Mutations in an antibody Fv directed at a winged helix-turn-helix regulator

The target was a winged helix-turn-helix transcriptional regulator from Bacteroidota: MAITYEKKLPTVLNNGLGKFFEVISGKWKAFLLFHIHTGVKRPGQLQRIIPEADRRVLDQQLNELLIHGLLHKKIVEQKPLHVEYELTTIGESILPVLCKMNDWGDFYKEENERRSHNEK

The starting Fv, numbered sequentially along each chain, was: VH: EVQLVESGGGLVQPGGSLRLSCAASGFTLDDYIMHWVRQAPGKGLEWVASITADLDITSYADSVKGRFTISADTSKNTAYLQMNSLRAEDTAVYYCARDSVPYLQQLFGGFGLLYWGQGTLVTVSS VL: DIQMTQSPSSLSASVGDRVTITCRASQSLLNALAWYQQKPGKAPKLLIYSASKLQSGVPSRFSGSRSGTDFTLTISSLQPEDFATYYCQQQLKYPRTTFGQGTKVEIK

This is the structural model for those sequences.
């Protein structure tokens, strides 16, 4: 006999979309993934490309991406400590999805500009 | 108005050195990726080197790695290509080019190089 | 390095012809590909960016598309000013980039 326990999770979030947003939620996570993919691998470099981000928030979101298995942390040197981030296979697999979201965002920006120009 | 002006080309013997300059105006060099692209007579475009000065990131084609150094002086808004140990196959027109958008705006790349200089000829000949 | 194989290396066509040029990448580029036109003695001119987006001021007879790792530049009706050499360029990872070897479009 299989006993199934329901975790205390909202039923509406117990699906692929809910899981997706749990993994990628965070103001900077998508941008971190793309910049790391393109070769910006060091924490200090990532901070420079997002100077508006609170350092602790950025570090927290990087750590969350590690915990969810989208990033791998490589220790290049221990003294002084030099670490680099790389996308895992799972991390790379989300990029086409985010690319489609960006395409829609570009479309939406163009529609907003057209509506603002034509508005009354 | 965005402008890129290359200078420093000329005739040099094999084993010699040249420094190319790319004077930029109309934008802040730190905000963009800058490139050197060369074209040998009758041949196609060959990427040589790139720099993202704000991040201290450089990259080189294998054919020039160890011989060429790309750099930038942000106070002069100028990029440089130091070319050492020149060979006959380095003979080409050298273009300076800039990415179309600031590097912070592009996530996927592929926005292309909208702005190019007129090129400067480097001839390596005995 | 990401290899870009551009085909054909040259072609002959007449004004009004539909011309298709293909670039194949050795790995996935997402949309990180651009197309250029170059005329003799001139710097290259950007035509298409992000695989399929038309650069401002470029005639609508030019278009780009992607199928997997194959990218296509199409000129729907060739004009006399379109006889030139065309290049693709990948920009997947900062700051490294590579160009295809070029396709020369000549008058028939």
């Amino acid at each position: 006999m299989a006993i199934t326990y329901e975790k205390k999770l909202p039923t509406v979030l117990n699906n692929g979309l809910g899981k997706f947003f749990e993994v990628i939620s965070g103001k900077w996570k998508a941008f971190l993934l793309f910049h790391i993919h393109t070769g910006v691998k060091r924490p200090g470099q990532l901070q420079r490309i997002i100077p508006e981000a609170d350092r602790r928030v950025l570090d927290q979101q990087l750590n969350e991406l590690l915990i969810h298995g989208l990033l791998h942390k490589k220790i290049v040197e221990q003294k002084p400590l030099h670490v680099e981030y790389e996308l895992t296979t799972i991390g790379e697999s989300i990029l086409p999805v985010l690319c489609k979201m960006n395409d829609w965002g570009d479309f939406y920006k163009e529609e907003n500009e057209r509506r603002s120009h034509n508005e009354k | 108005e965005v402008q890129l002006v290359e200078s420093g080309g000329g005739l040099v013997q094999p084993g010699g050195s040249l420094r190319l300059s790319c004077a930029a105006s109309g934008f802040t060099l730190d905000d963009y990726i800058m490139h050197w692209v060369r074209q040998a007579p009758g041949k196609g475009l060959e990427w040589v080197a790139s720099i993202t000065a704000d991040l201290d990131i450089t990259s080189y084609a294998d054919s020039v790695k160890g011989r060429f150094t790309i750099s930038a002086d942000t106070s002069k808004n100028t990029a440089y290509l130091q070319m050492n140990s020149l060979r006959a196959e380095d003979t080409a027109v050298y273009y300076c080019a800039r990415d179309s958008v600031p590097y912070l705006q592009q996530l996927f790349g592929g926005f292309g190089l909208l702005y190019w200089g007129q090129g400067t000829l480097v001839t390596v000949s005995s | 390095d990401i290899q870009m194989t551009q085909s054909p290396s040259s072609l002959s066509a007449s004004v009004g012809d539909r011309v298709t040029i293909t670039c194949r990448a050795s790995q996935s580029l997402l949309n990180a590909l651009a197309w250029y036109q170059q005329k003799p003695g001139k710097a290259p001119k950007l035509l298409i960016y992000s695989a399929s987006k038309l650069q401002s001021g470029v005639p609508s007879r030019f278009s780009g598309s992607r199928s997997g790792t194959d990218f296509t530049l199409t000129i729907s009706s060739l004009q006399p000013e379109d006889f030139a050499t065309y290049y693709c360029q990948q920009q997947l990872k900062y700051p490294r980039t590579t160009f295809g070897q070029g396709t020369k479009v000549e008058i028939k």

All structures and binding outcomes described here were predicted computationally rather than measured.

The first mutation, light L92I in CDR-L3, left predicted affinity essentially unchanged. Leucine had only grazed target His37 and Thr38, whereas isoleucine rested against His37 and made a backbone hydrogen bond with it. The starting design remained the reference, the best design so far, on which each mutant was built.

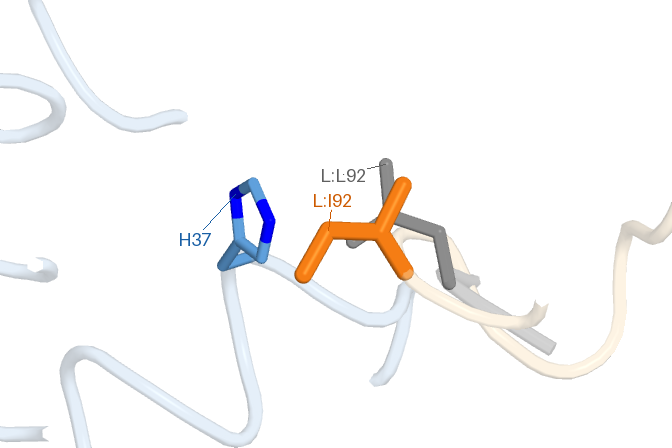
Light L92I beside target His37, with the old side chain gray, the new one orange and target residues blue. Throughout, dashed lines are the polar contacts of just the one model drawn; the text goes by what most predictions agree on, which may be fewer bonds.

Light L30F, in CDR-L1, was predicted to be tolerated, without benefit. The larger ring kept leucine's contact with target Pro96 and also reached Cys99, but the mutation was not retained.

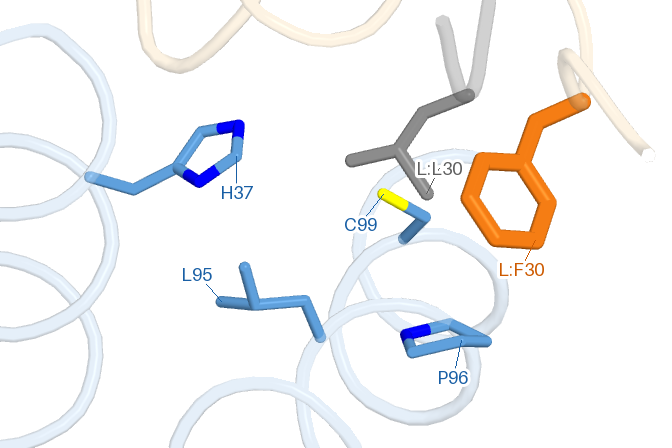
Light L30F with target His37, Leu95, Pro96 and Cys99.

Combining heavy I57T, in CDR-H2, with light L30F was predicted to impair binding. The original side chains had touched target Gln45 and Pro96, respectively, but the mutant could not be placed reliably. Since L30F alone was tolerated, the smaller, more polar threonine or the combination was probably responsible.

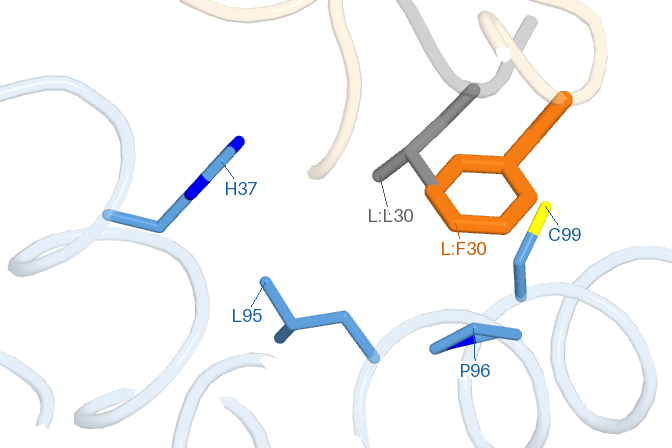
Light L30F, from the double mutant, near target Leu95, Pro96 and Cys99.

Heavy I57R was computed to be neutral. Where isoleucine had met target Gln45, the long arginine lay against Gly39 and hydrogen-bonded to the backbone of Thr38. Gains and losses apparently balanced, and the reference stood.

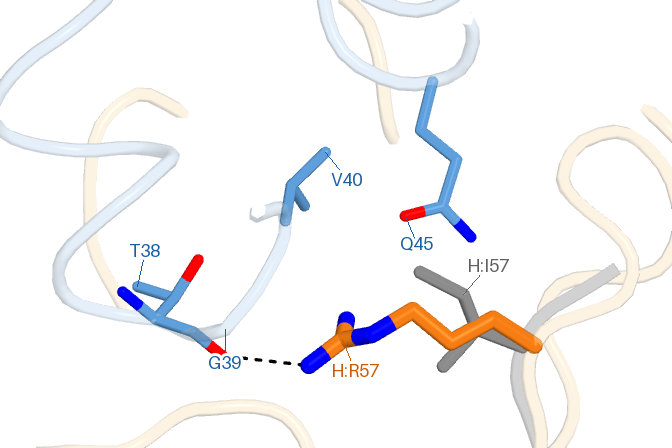
Heavy I57R with target Thr38, Gly39, Val40 and Gln45.

With light L92M, predicted affinity hardly moved. Like isoleucine, methionine gained a backbone hydrogen bond with target His37, suggesting that this bond offered little net advantage. Leucine was kept.

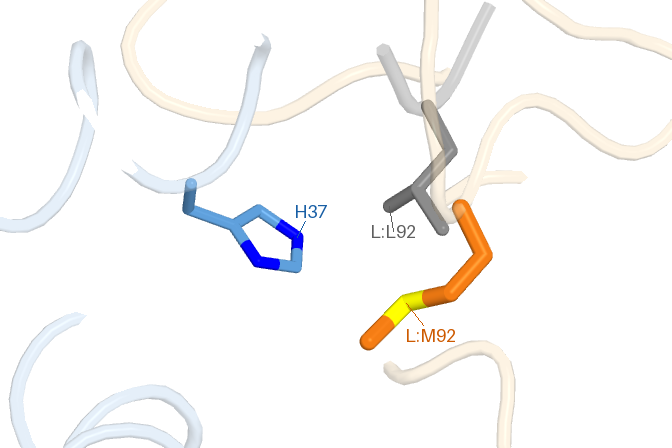
Light L92M beside target His37.

Light P95L, in CDR-L3, was predicted to improve binding and became the reference. Proline had made no consistent contact, and leucine only brushed target Thr38. However, neighboring light Tyr94 gained contact with target Phe34 and a hydrogen bond to His35, while heavy Phe108 reached target Leu95. The benefit therefore seemed indirect, perhaps because removing proline's backbone constraint let the loop settle differently.

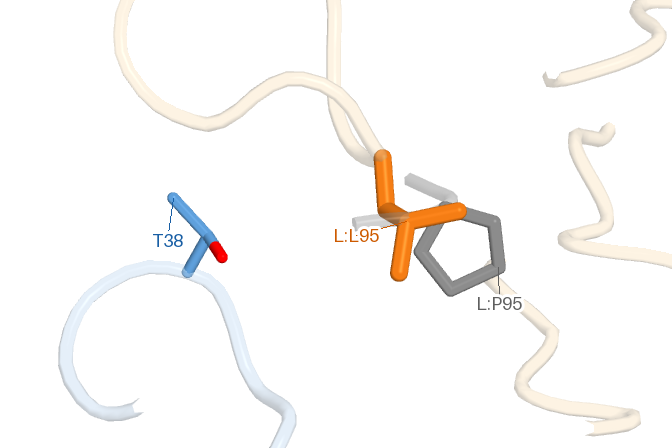
Light P95L beside target Thr38.

Heavy L107S and F108N, together in CDR-H3, were predicted to weaken binding severely. Leucine had covered target Phe31 and Phe34, and phenylalanine had lain against target Phe34, Leu95, Leu98, Cys99 and Asn102. No dependable arrangement emerged for the mutant, whose small polar side chains presumably could not cover this largely hydrophobic surface.

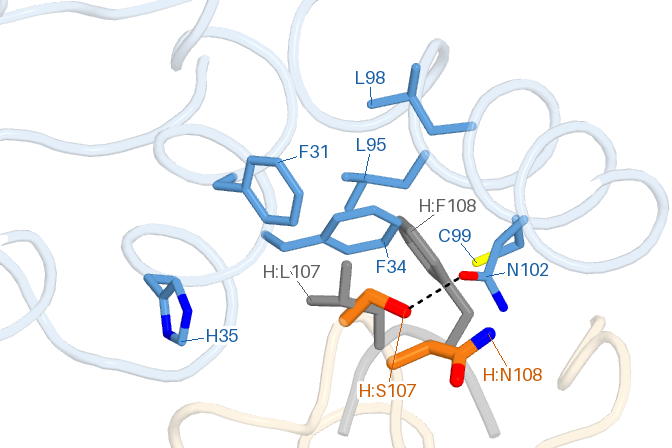
Heavy L107S and F108N with target Phe31, Phe34, Leu95, Leu98, Cys99 and Asn102.

The mutant carrying heavy Y103G, in CDR-H3, and light L30M was computed to be unfavorable. Glycine lost tyrosine's contact with target Ile49, whereas methionine kept leucine's contacts with target Pro96 and Cys99 and added Leu95. Losing the ring, and possibly loosening the loop, seemed the likelier cause, although neither mutation was tested alone.

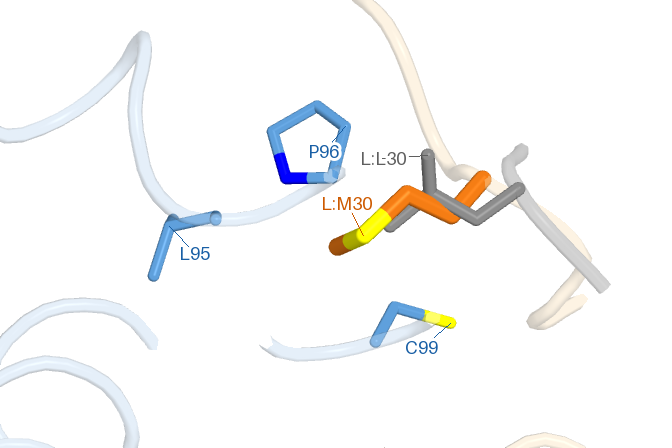
Light L30M with target Leu95, Pro96 and Cys99.

Heavy L55I, in CDR-H2, with light L30I was predicted to be tolerated and left the reference unchanged. Heavy Ile55 retained the contacts with target Val40, Arg48 and Ile49, and light Ile30 added target Leu95 to Pro96 and Cys99. Both sites apparently accepted different branching at the same size and hydrophobicity.

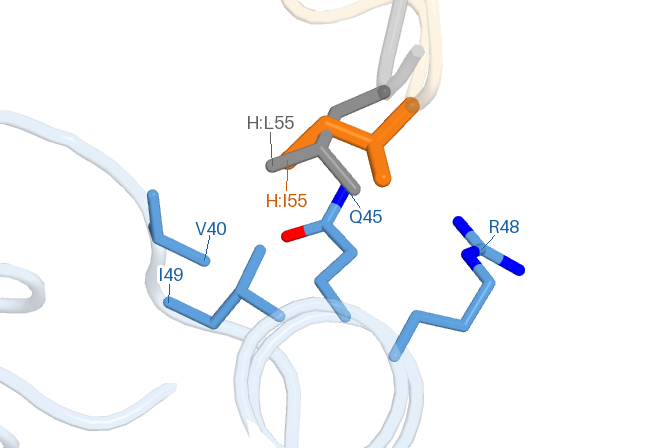
Heavy L55I with target Val40, Gln45, Arg48 and Ile49.

When light N31Y and Y94D were introduced, predicted affinity increased, and both entered the reference. In CDR-L1, tyrosine preserved asparagine's hydrogen bond to target Asp103 while adding packing against that residue and Cys99. In CDR-L3, aspartate gave up tyrosine's contacts with target Phe34 and His35, but formed a salt bridge with Lys41 and main-chain hydrogen bonds with His37 and Thr38. Light Lys93 also paired with target Glu92, and light Leu95 bonded to the backbone of target Thr38. These gains plausibly outweighed some packing lost by heavy Phe108, though the two mutations' shares could not be separated.

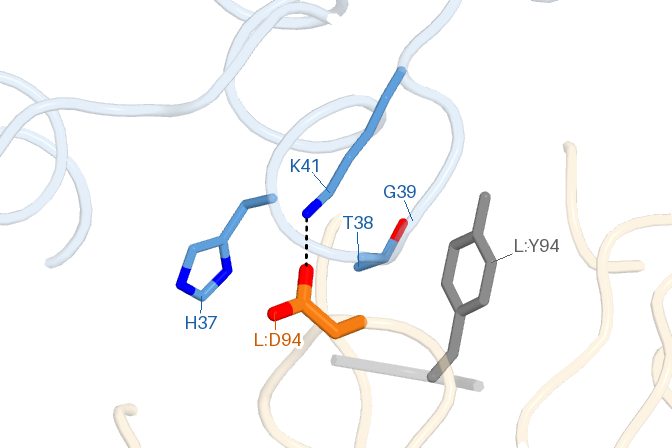
Light Y94D with target His37, Thr38, Gly39 and Lys41, the old binder superposed on the new pose.

Light L30W was predicted to be highly damaging. Leucine had spanned target Leu95, Pro96 and Cys99, but tryptophan kept only Pro96, and light Tyr31 lost its packing against target Asp103. Although phenylalanine had been tolerated in the starting design, the indole was probably too bulky here, especially beside the new tyrosine.

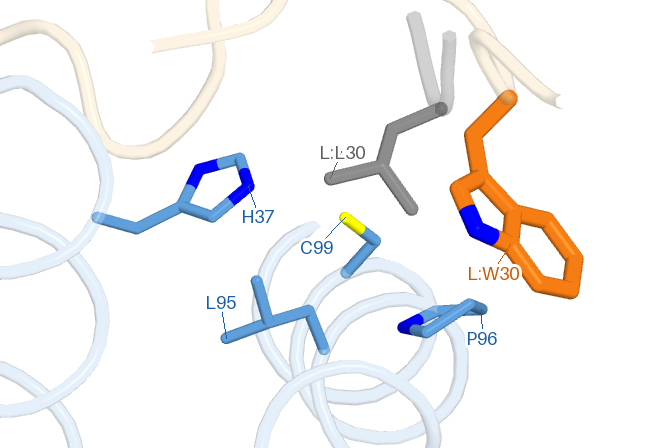
Light L30W with target His37, Leu95, Pro96 and Cys99.

Heavy T52I and L104P were together predicted to strengthen binding and were carried forward. In CDR-H2, isoleucine merely skimmed target Val40, where threonine had made no lasting contact. In CDR-H3, proline kept leucine's contact with target Ile49 and added a backbone hydrogen bond to His35. Adjacent heavy Tyr103 now hydrogen-bonded to target His35 and lay against it and Thr38. Proline may have held the loop in a suitable shape, but its effect was not isolated.

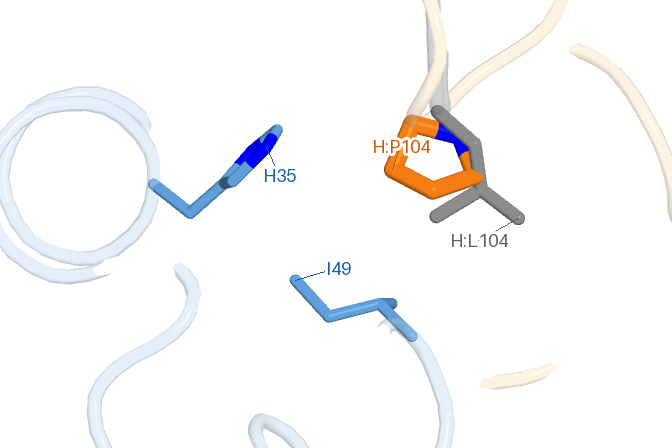
Heavy L104P with target His35 and Ile49.

With light Y31L, predicted affinity decreased. Tyrosine had rested on target Cys99 and Asp103 and hydrogen-bonded to the latter, which leucine scarcely reached. A shorter side chain without a hydrogen-bond donor seemed poorly matched to this acidic neighbor.

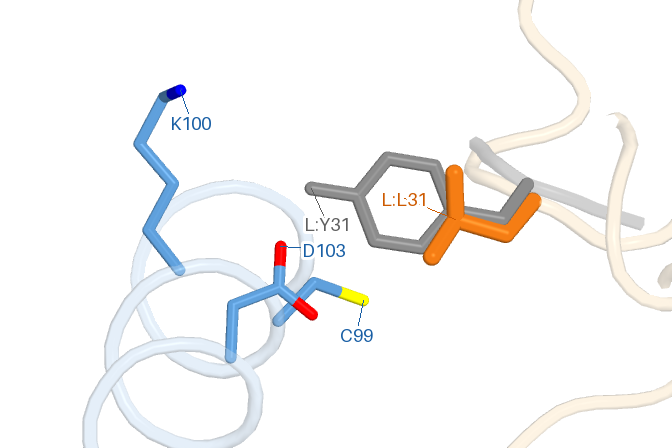
Light Y31L with target Cys99, Lys100 and Asp103.

Heavy P104W with light K93N was computed to be strongly unfavorable. Tryptophan made only glancing contact with proline's partners, target His35 and Ile49, and heavy Tyr103 lost its hold on target His35 and Thr38. The short, neutral asparagine forfeited lysine's salt bridge with target Glu92 and its packing against His37. Either mutation could have driven the decline.

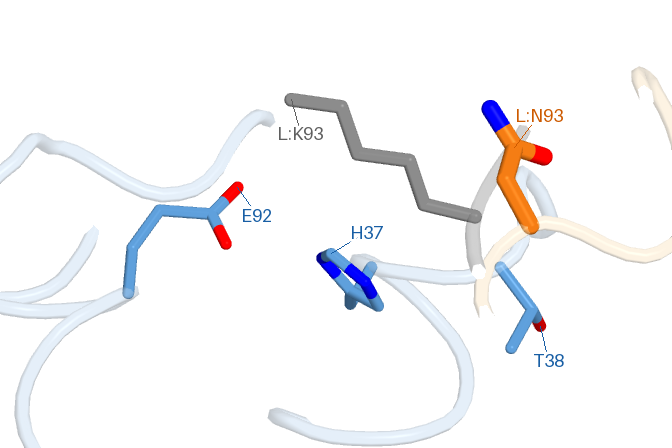
Light K93N with target His37, Thr38 and Glu92.

Pairing heavy L107M with light D94T was predicted to impair binding greatly. Methionine preserved leucine's contacts with target Phe31 and Phe34. Threonine, however, lost the salt bridge to target Lys41 and the main-chain bonds to His37 and Thr38, and light Leu95 lost its backbone bond too. This implicated D94T without excluding a cost from methionine.

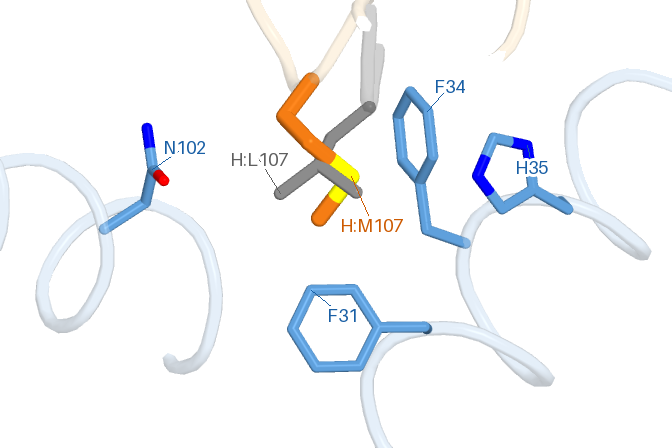
Heavy L107M with target Phe31, Phe34, His35 and Asn102.

Heavy Q106L, in CDR-H3, with light L30I was predicted to weaken binding. Heavy position 106 stayed at the fringe of the interface, but light Ile30 left target Leu95, Pro96 and Cys99 for His37, and light Tyr31 lost target Asp103. Because L30I had been tolerated earlier, the cost probably reflected Q106L or the changed background.

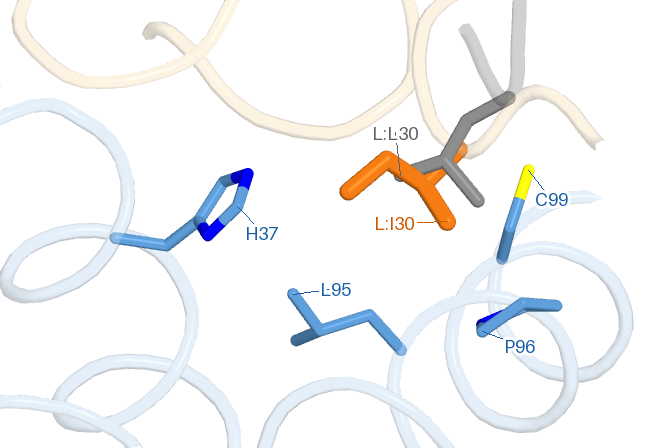
Light L30I with target His37, Leu95, Pro96 and Cys99.

Heavy Y103N with light Y31I was predicted to be damaging. Heavy Tyr103 had engaged target His35, Thr38 and Val40, whereas asparagine only grazed His35. Light Ile31 kept neither of tyrosine's partners, target Cys99 and Asp103. Each mutation removed ring packing and a hydrogen bond, so both may have contributed.

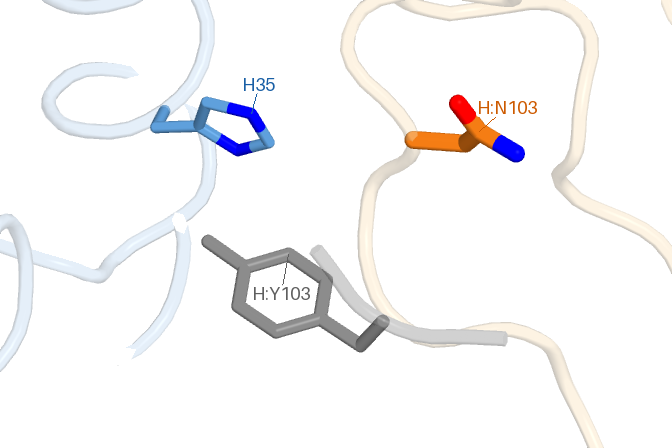
Heavy Y103N beside target His35, the old binder superposed on the new pose.

The best design overall carried heavy T52I and L104P with light N31Y, Y94D and P95L. It was predicted to bind far better than the starting design, with a confidently modelled interface.

Its sequence was: VH: EVQLVESGGGLVQPGGSLRLSCAASGFTLDDYIMHWVRQAPGKGLEWVASIIADLDITSYADSVKGRFTISADTSKNTAYLQMNSLRAEDTAVYYCARDSVPYPQQLFGGFGLLYWGQGTLVTVSS VL: DIQMTQSPSSLSASVGDRVTITCRASQSLLYALAWYQQKPGKAPKLLIYSASKLQSGVPSRFSGSRSGTDFTLTISSLQPEDFATYYCQQQLKDLRTTFGQGTKVEIK

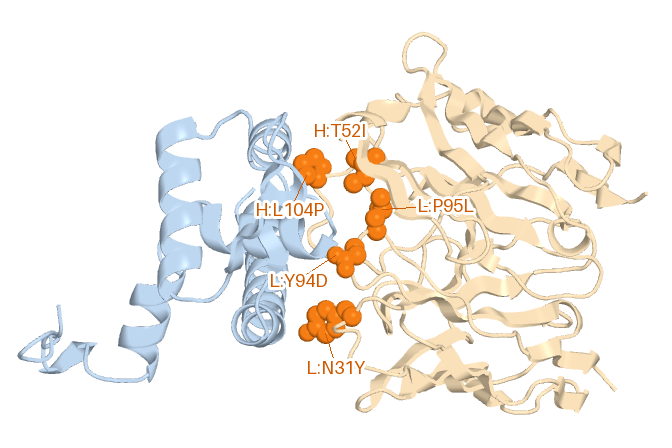
The final complex, with the target pale blue, the binder pale orange and side chains that differ from the start as orange spheres.

Taken together, the predictions favored hydrophobic coverage of the target's helices. Heavy Leu107 and Phe108 covered the patch around target Phe31, Phe34 and Cys99, while a moderately sized nonpolar residue at light position 30 suited target Leu95 and Pro96. Leucine or isoleucine at heavy position 55 fitted target Val40 and Ile49, beside a salt bridge from the unmutated heavy Asp54 to target Arg48.

Around this surface, they favored specific polar partners: heavy Tyr103 with Pro104 at target His35, light Tyr31 at target Asp103, and light Lys93 and Asp94 opposite target Glu92 and Lys41, with the CDR-L3 backbone bonded to target His37 and Thr38. Single mutations argued against proline at light 95, tryptophan at light 30 and leucine at light 31. Double mutants argued, with less certainty about individual positions, against small polar residues at heavy 107 and 108, losing the ring at heavy 103, tryptophan at heavy 104, and neutralizing light 93 or 94.